Nanobody mutations against an HPt domain-containing protein from Eubacteriales

Target sequence: MTLMFSDRGYGMTIEMLAELGANVEEGVKRCAGNEAFYLKMISKALEAERYNSLSEKIREKDMDKAFEEAHALKGILANLSLEPILKPVNEMTEFLRSRTDMDYTDLINEMRENRDVFVRAMGREER

Starting nanobody, numbered sequentially like the target: DVQLVESGGGLVQPGGSLRLSCAASESIFSNFFLAWYRQGPGEQRELVAVIFGEDDSIYADSVKGRFTISRDNAKNMVYLLMSNLRPEDTAVYYCNRLIGGPWGQGTQVTVSS

The predicted pose of the binder on its target:
Amino acid sequence: MTLMFSDRGYGMTIEMLAELGANVEEGVKRCAGNEAFYLKMISKALEAERYNSLSEKIREKDMDKAFEEAHALKGILANLSLEPILKPVNEMTEFLRSRTDMDYTDLINEMRENRDVFVRAMGREER
Amino acid sequence: DVQLVESGGGLVQPGGSLRLSCAASESIFSNFFLAWYRQGPGEQRELVAVIFGEDDSIYADSVKGRFTISRDNAKNMVYLLMSNLRPEDTAVYYCNRLIGGPWGQGTQVTVSS
Repeated sequence: MTLMFSDRGYGMTIEMLAELGANVEEGVKRCAGNEAFYLKMISKALEAERYNSLSEKIREKDMDKAFEEAHALKGILANLSLEPILKPVNEMTEFLRSRTDMDYTDLINEMRENRDVFVRAMGREER
Repeated sequence: DVQLVESGGGLVQPGGSLRLSCAASESIFSNFFLAWYRQGPGEQRELVAVIFGEDDSIYADSVKGRFTISRDNAKNMVYLLMSNLRPEDTAVYYCNRLIGGPWGQGTQVTVSS
């Protein structure tokens, strides 16, 4: 059983983030060694609103806003070293930079699935 | 290299307010994590506040409810509004990107009777 803030996987730990593929050493270093601060930022970065909005903008073919949102999300994920989520987001950001009209479904699915892995690890209360 | 220049520090009495400013030498659009740090006498530099995304912010517990970080992307500015200041807020305050970069000179805030 992974050590958690609560019994049944509620909450998130530095060790859990590392097991899921985050580069926690670099992320915590950017927070001046403040692990609690890093975990707060991780929690905010995993909130569904940004991912839902980006997916919506791509579906609507609002390519300017889609690029703006993907670029912002890329920056957030890179700063927090959330590498598994960053990978598809970085790739879609480059296509969106040139406003490439293509089917983004696989990239969106990869982004959302990889985010969901972290969210499930935080616990049942973080839907 | 993006240069960040802090200003707005000064001497203030307990309970007072100050607004710190951070001017960026070029666009900071692609780096959404901008942060205020501080270093008190004989202390290590500590993270005080972070702004990211469209204006999400996170604060150290010691300043939450008293400090507000904000930004103006059109002016390449980041701000820290400090209210209800306490002697323990005395420090040199620094602005930086979370991913790092050169530290500026900082701006001194002194809270004293």

All structures and binding effects described here were predicted by computation, and none was measured.

1. The first mutant combined F32P and F33M in the binder's CDR1. F32 had no steady contact, while F33 lay against target M41, I76 and N79. Owing to the pair, the modelled complex strengthened, and this became the running best. P32 reached target G75, and M33 met I76, N79 and L80. A compact ring and a flexible neighbour may have suited this helical surface, though neither was tested alone.

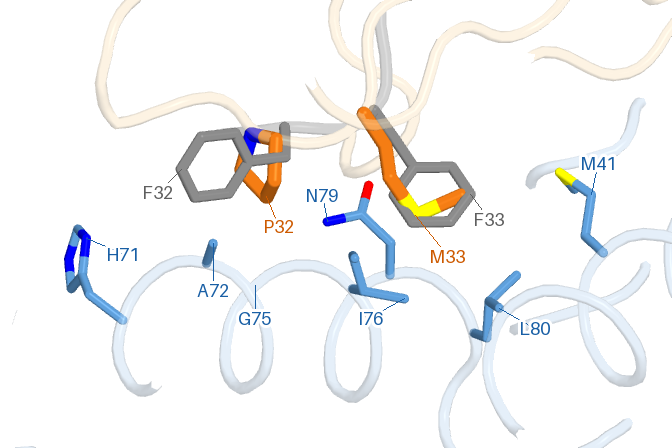
F32P and F33M near target M41, G75, I76, N79 and L80, with old side chains gray, new ones orange and target residues blue. Here and below, any dashes link polar atoms that lie close in one sampled model; the discussion ignores those that don't recur across predictions.

2. G53D changed a CDR2 residue with no steady contact, and L98G removed a CDR3 side chain resting on target R30, M41 and N79. In silico, affinity improved over the running best, and both were kept. D53 found no steady partner and G98 only grazed N79, while binder M33 traded L80 for M41. Removing the leucine may have let the methionine settle.

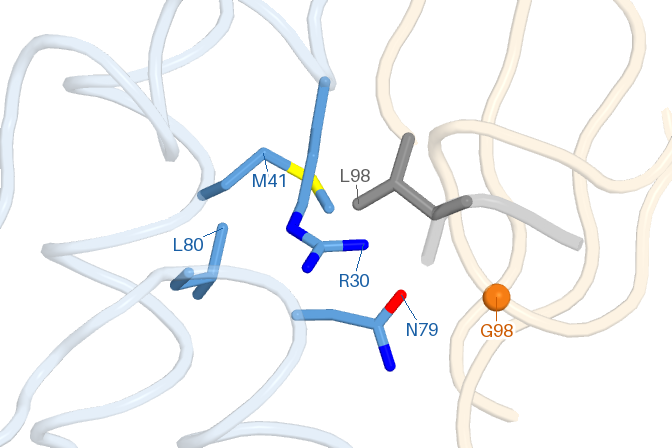
L98G beside target R30, M41, N79 and L80.

3. V50D and D56Y altered CDR2, where V50 covered target F37 and M41 and D56 paired with K44. Predicted recognition of the target was far poorer than in the running best, which stood. D50 formed a salt bridge with target R30 and Y56 lay along K40 and K44, but the pose shifted, and binder residues 59 to 61 lost their hold on K40 and F37. Putting a charge against a hydrophobic patch was a plausible cause.

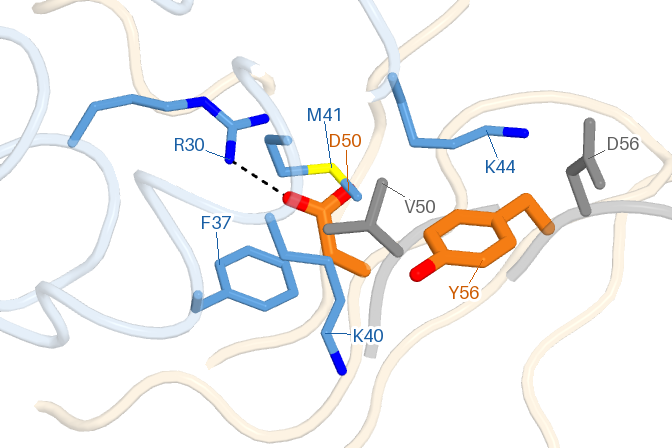
V50D and D56Y with target R30, F37, K40, M41 and K44.

4. G100I added a side chain to CDR3, where glycine had only brushed target R30. Introducing it lowered predicted affinity, so it was dropped. I100 leaned on R30, while binder I99 lost its backbone hydrogen bond to target N79. The branched residue may have restricted a loop shape that glycine allowed.

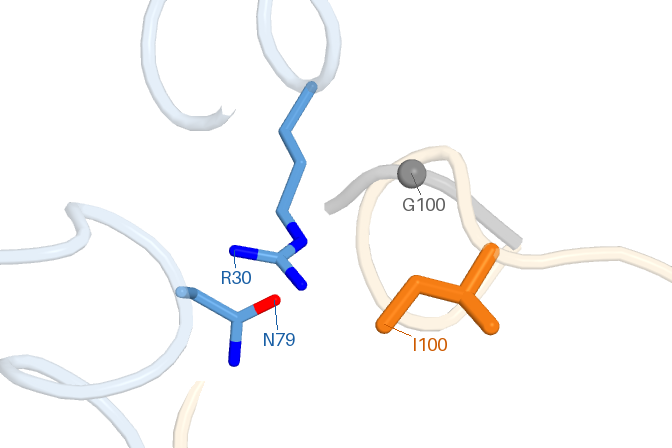
G100I beside target R30 and N79.

5. V50L, I58W, G98Y and I99E came together. V50 and I58 shared target F37 and M41, with I58 also reaching K40; G98 grazed N79, and I99 touched R30 and N79. The mutant's predicted affinity decreased sharply, and it was discarded. No reliable pose emerged, so crowding by the larger side chains remained only a guess.

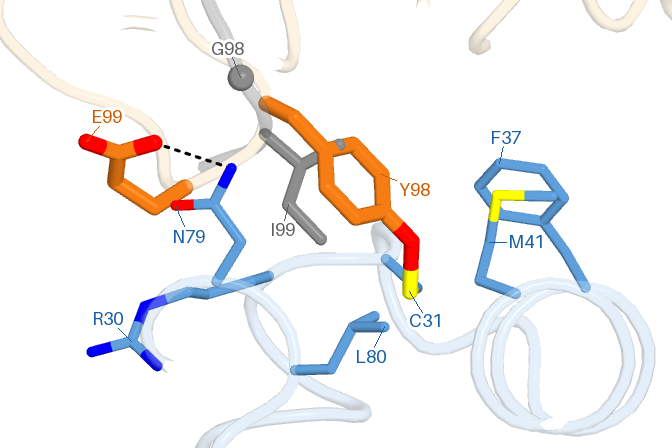
I99E and G98Y with target R30, M41, N79 and L80.

6. This mutant carried S30W, F52T, D56E and G100W. Binder S30 had no steady contact, F52 rested on target M41 and K44, D56 paired with K44, and G100 brushed R30. Owing to these mutations, the modelled complex weakened greatly, and none was kept. In a shifted pose, T52 hardly reached M41, E56 switched to K40, W100 met R30 and W30 skimmed A72. Binder P32, M33 and V50 all lost contacts, suggesting that bulk at the edges could not replace central packing.

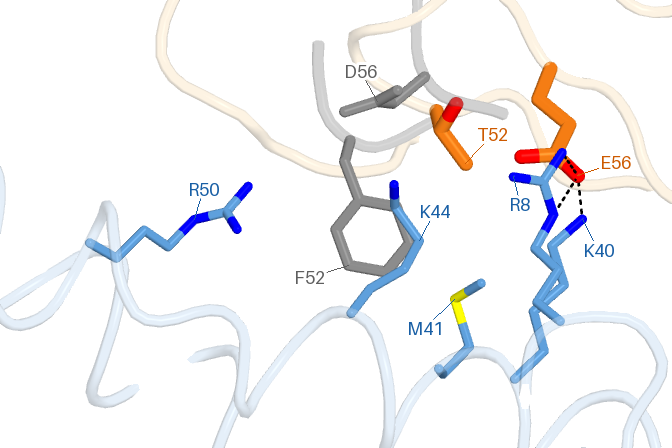
F52T and D56E near target K40, M41, K44 and R50.

7. E54R reversed the charge of a CDR2 residue that had no steady contact. In silico, affinity improved, making this the running best. R54 formed a salt bridge with target E49 and lay against R50 despite their like charges. Arginine's reach probably let it exploit an acidic partner that glutamate would have repelled.

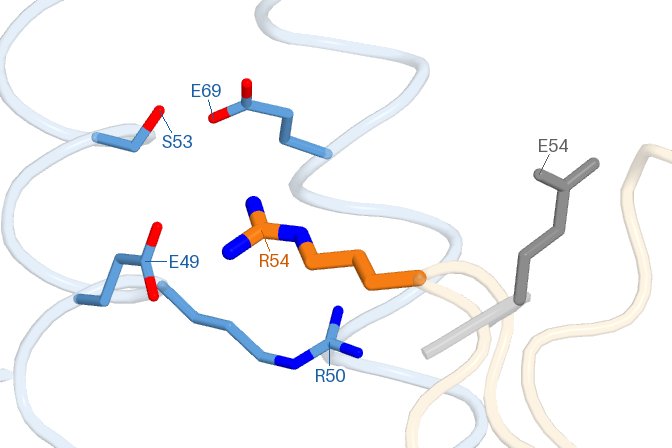
E54R near target E49, R50 and E69, with the old binder laid onto the new pose.

8. M33F restored the original residue against target M41, I76 and N79, while R54D replaced the arginine that met E49 and R50. Predicted recognition was far poorer than in the running best, and both were rejected. F33 touched the same residues, and D54 formed salt bridges with target K44 and R50. These contacts did not explain the drop, although it agreed with the earlier gains on replacing F33 and an acidic residue 54.

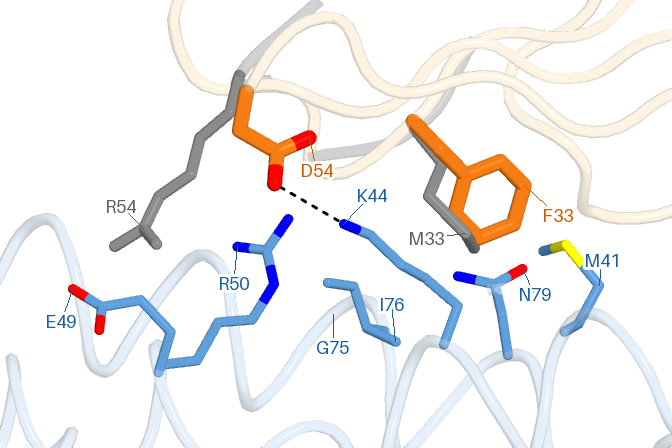
M33F and R54D with target M41, K44, E49, R50, I76 and N79.

9. I58V shortened a CDR2 side chain lying among target F37, K40, M41 and K44. I99G stripped one that touched R30 and N79, at a residue whose backbone hydrogen-bonded to N79. Introducing both left predicted affinity about the same, and the running best stood. V58 kept all those neighbours, whereas G99 only grazed R30. Unless the effects cancelled, the I99 contacts were dispensable.

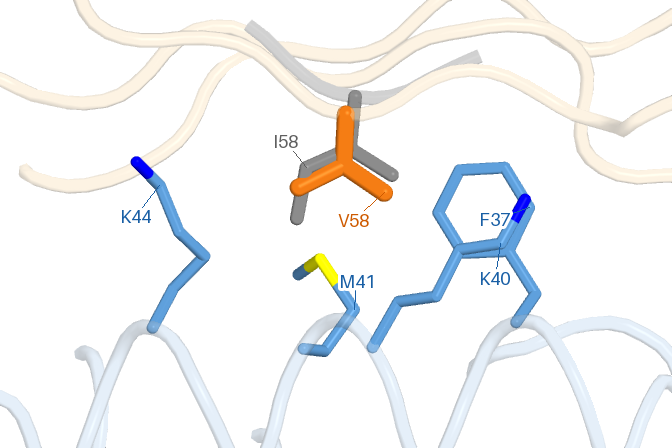
I58V among target F37, K40, M41 and K44.

10. I58Y placed an aromatic ring in that same site, among target F37, K40, M41 and K44. The mutant's predicted affinity decreased steeply, and isoleucine stayed. Y58 no longer touched K44, binder Y59 lost its backbone hydrogen bond to K40, A60 left F37, and M33 left M41. The ring probably wedged the neighbouring strand away from the target.

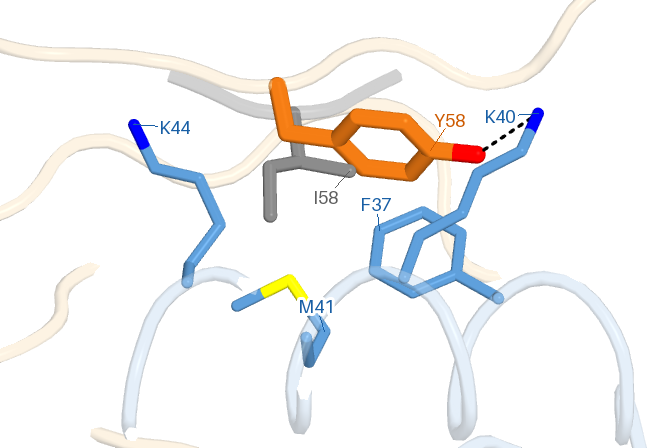
I58Y among target F37, K40, M41 and K44.

11. M33W, R54Y, I58M and I99Q were combined. M33 had touched target M41, I76 and N79; R54, E49 and R50; I58, the site around F37; and I99, R30 and N79. Owing to this set, the modelled complex weakened greatly, and it was abandoned. W33 exchanged I76 for L80, Q99 hydrogen-bonded to N79, Y54 found no partner and M58 lost K44. Binder Y59 and A60 again let go, hinting at a poor fit at position 58, though blame could not be assigned.

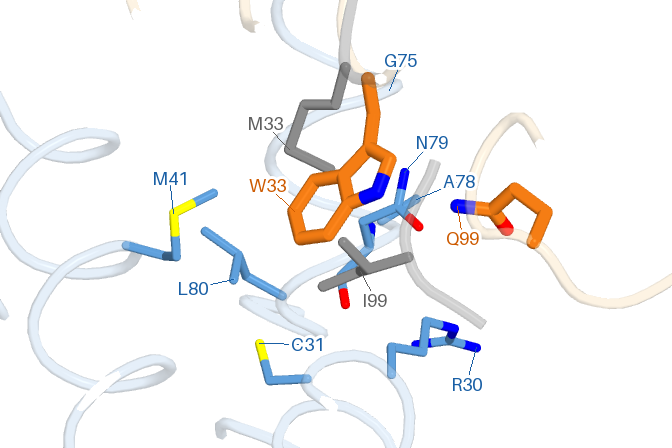
M33W and I99Q near target R30, M41, N79 and L80.

12. F52M replaced the ring on target M41, K44 and I76, alongside R54K, I58L and I99D at the sites just described. In silico, affinity declined relative to the running best, which was retained. M52 lost M41, K54 had no steady partner, and D99 only skimmed R30 and N79. L58 kept its neighbours, yet binder Y59 and A60 lost theirs. Even chemically similar replacements apparently lacked the shapes needed here, although the aspartate could also have contributed.

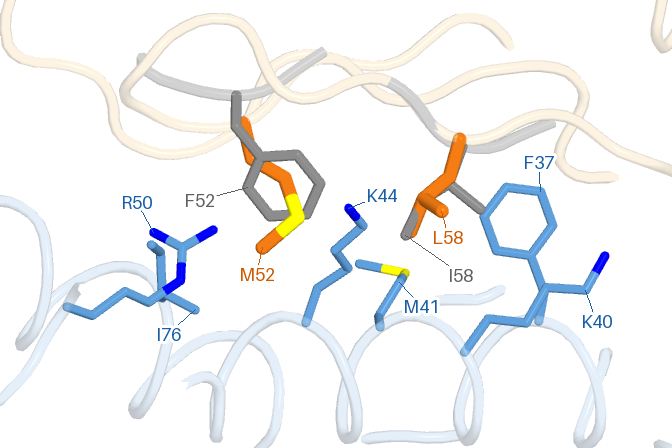
I58L and F52M with target F37, K40, M41, K44 and I76.

13. F29Y added a hydroxyl to a CDR1 ring that just reached target E68. Predicted recognition was about equal to that of the running best, and the mutation was not adopted. Y29 made the same glancing contact, consistent with a peripheral position.

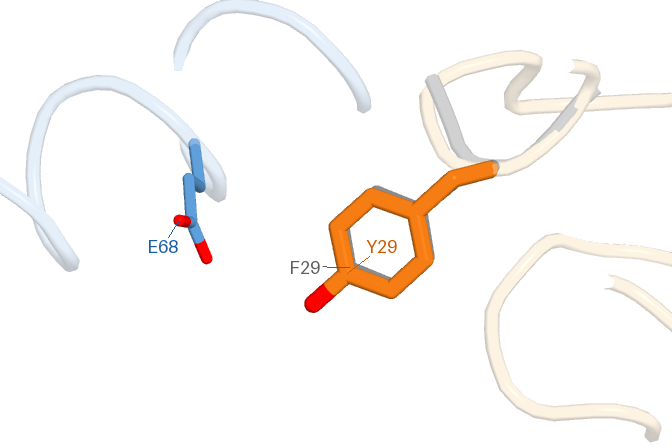
F29Y beside target E68.

14. F29V, S57T, I58V and Y59F came next. F29 had grazed target E68, S57 had no steady contact, I58 sat among F37, K40, M41 and K44, and the Y59 backbone bonded to K40. Introducing them raised predicted affinity, giving a new running best. V29 lost its contact, T57 brushed K44, and V58 and F59 preserved their predecessors' interactions. These small differences neither explained the gain nor singled out a mutation.

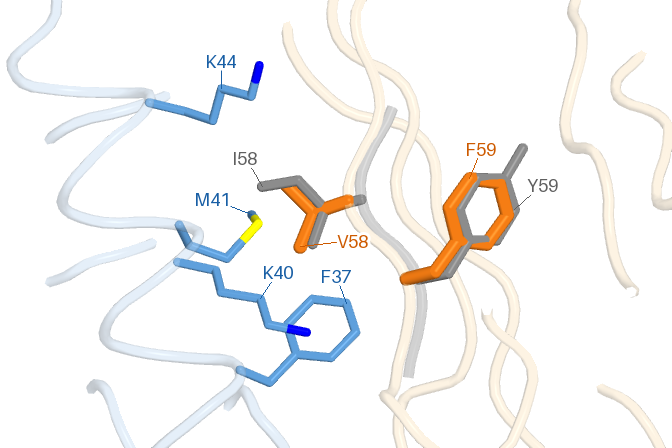
I58V and Y59F near target F37, K40, M41 and K44.

15. This mutant carried P32N, D53Q, F59K and G100R. P32 had rested on target A72, G75 and I76, D53 by now paired with R50, the F59 backbone bonded to K40, and G100 brushed R30. Predicted affinity decreased sharply, and all were discarded. N32 and R100 made no steady contact, Q53 moved to A72, and K59 kept the backbone bond. Losing the proline's packing and the aspartate's salt bridge was a likely cost.

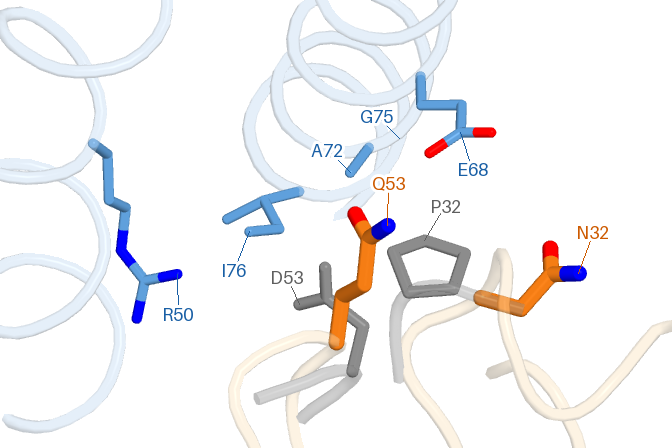
D53Q and P32N near target R50, A72, G75 and I76.

16. G98S put a small polar side chain where glycine had grazed target N79. With this mutation, the modelled complex held about as before, and glycine stayed. S98 also grazed N79, and although binder M33 lost M41, there seemed to be room for serine.

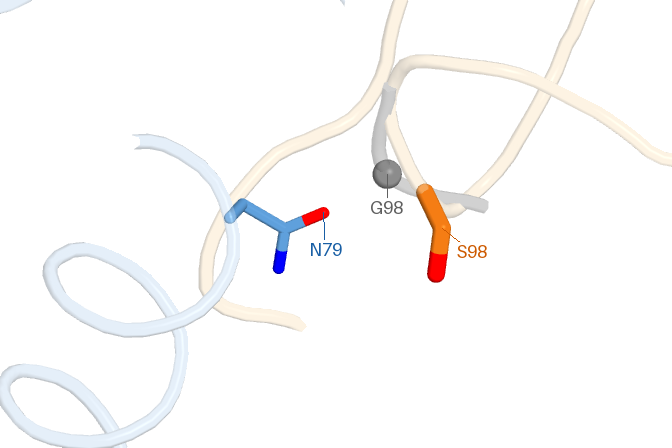
G98S beside target N79.

17. D56L removed a CDR2 charge that paired with target K44 but also lay near the acidic E47. In silico, affinity declined relative to the running best, so aspartate remained. L56 made only slight contact with either residue. The salt bridge was probably worth more than any relief from repulsion.

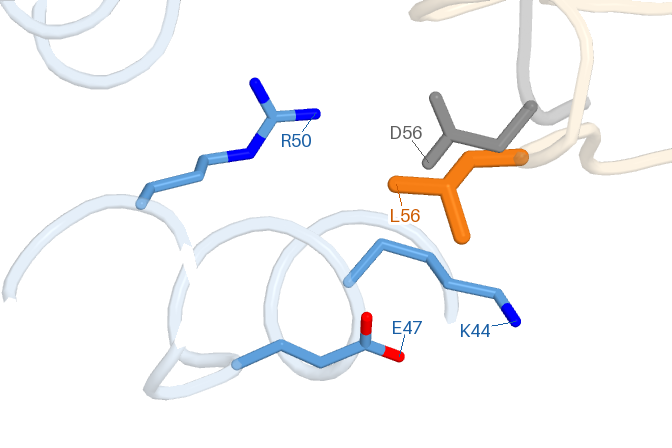
D56L near target K44, E47 and R50.

18. F59V shrank the residue whose backbone bonded to target K40. Predicted recognition matched that of the running best, which stood. V59 kept the bond, as tyrosine, phenylalanine and lysine had, suggesting that the main chain did the work here.

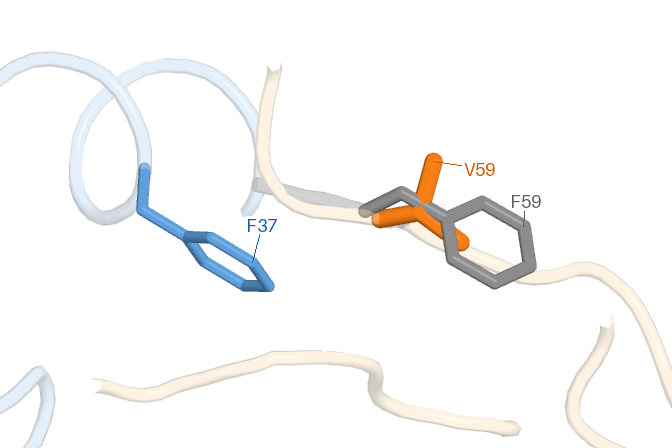
F59V near target F37.

19. F52W enlarged the ring on target M41, K44 and I76, and T57Y replaced a residue that brushed K44. Introducing them lowered predicted affinity, and neither was kept. W52 added target A45 to the existing contacts, while Y57 still only brushed K44. The contacts offered no clear explanation, though the extra bulk may have caused strain.

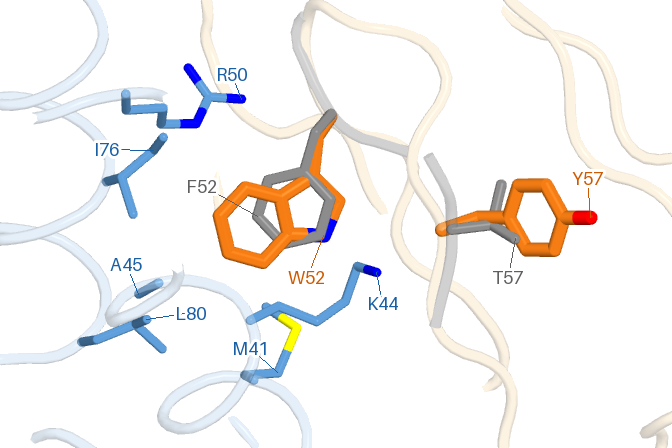
F52W and T57Y near target M41, K44, A45 and I76.

The overall best was mutant 14, carrying F29V, F32P, F33M, G53D, E54R, S57T, I58V, Y59F and L98G. It was predicted to bind far better than the starting nanobody, with a confidently modelled interface.

Final sequence: DVQLVESGGGLVQPGGSLRLSCAASESIVSNPMLAWYRQGPGEQRELVAVIFDRDDTVFADSVKGRFTISRDNAKNMVYLLMSNLRPEDTAVYYCNRGIGGPWGQGTQVTVSS

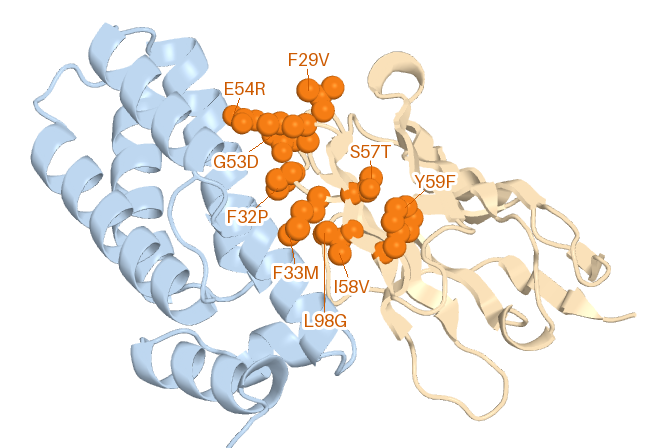
The final complex, with the target pale blue, the binder pale orange and side chains that differ from the start as orange spheres.

The predictions favored a close hydrophobic fit over target F37, M41 and I76, supplied by binder M33, L47, V50, F52 and a beta-branched valine or isoleucine at 58, with P32 against target A72, G75 and I76. Around this, they favored D56 facing target K44, D53 facing R50, and an arginine at 54, which paired with E49 at first and E69 in the final model. Target K40 was held by binder D61 and the backbone of residue 59, while framework Y37 hydrogen-bonded to the backbone of target R30.

Binder positions 29 and 59 tolerated substitution, and 98 accepted glycine or serine. The predictions argued against tyrosine at 58, leucine at 56 and isoleucine at 100. Less certainly, because the mutations came in groups, they disfavored a charge at 50, aromatic rings at 33, and replacing P32, F52 or R54. New contacts did not rescue any mutant that loosened the grip on target F37 and K40.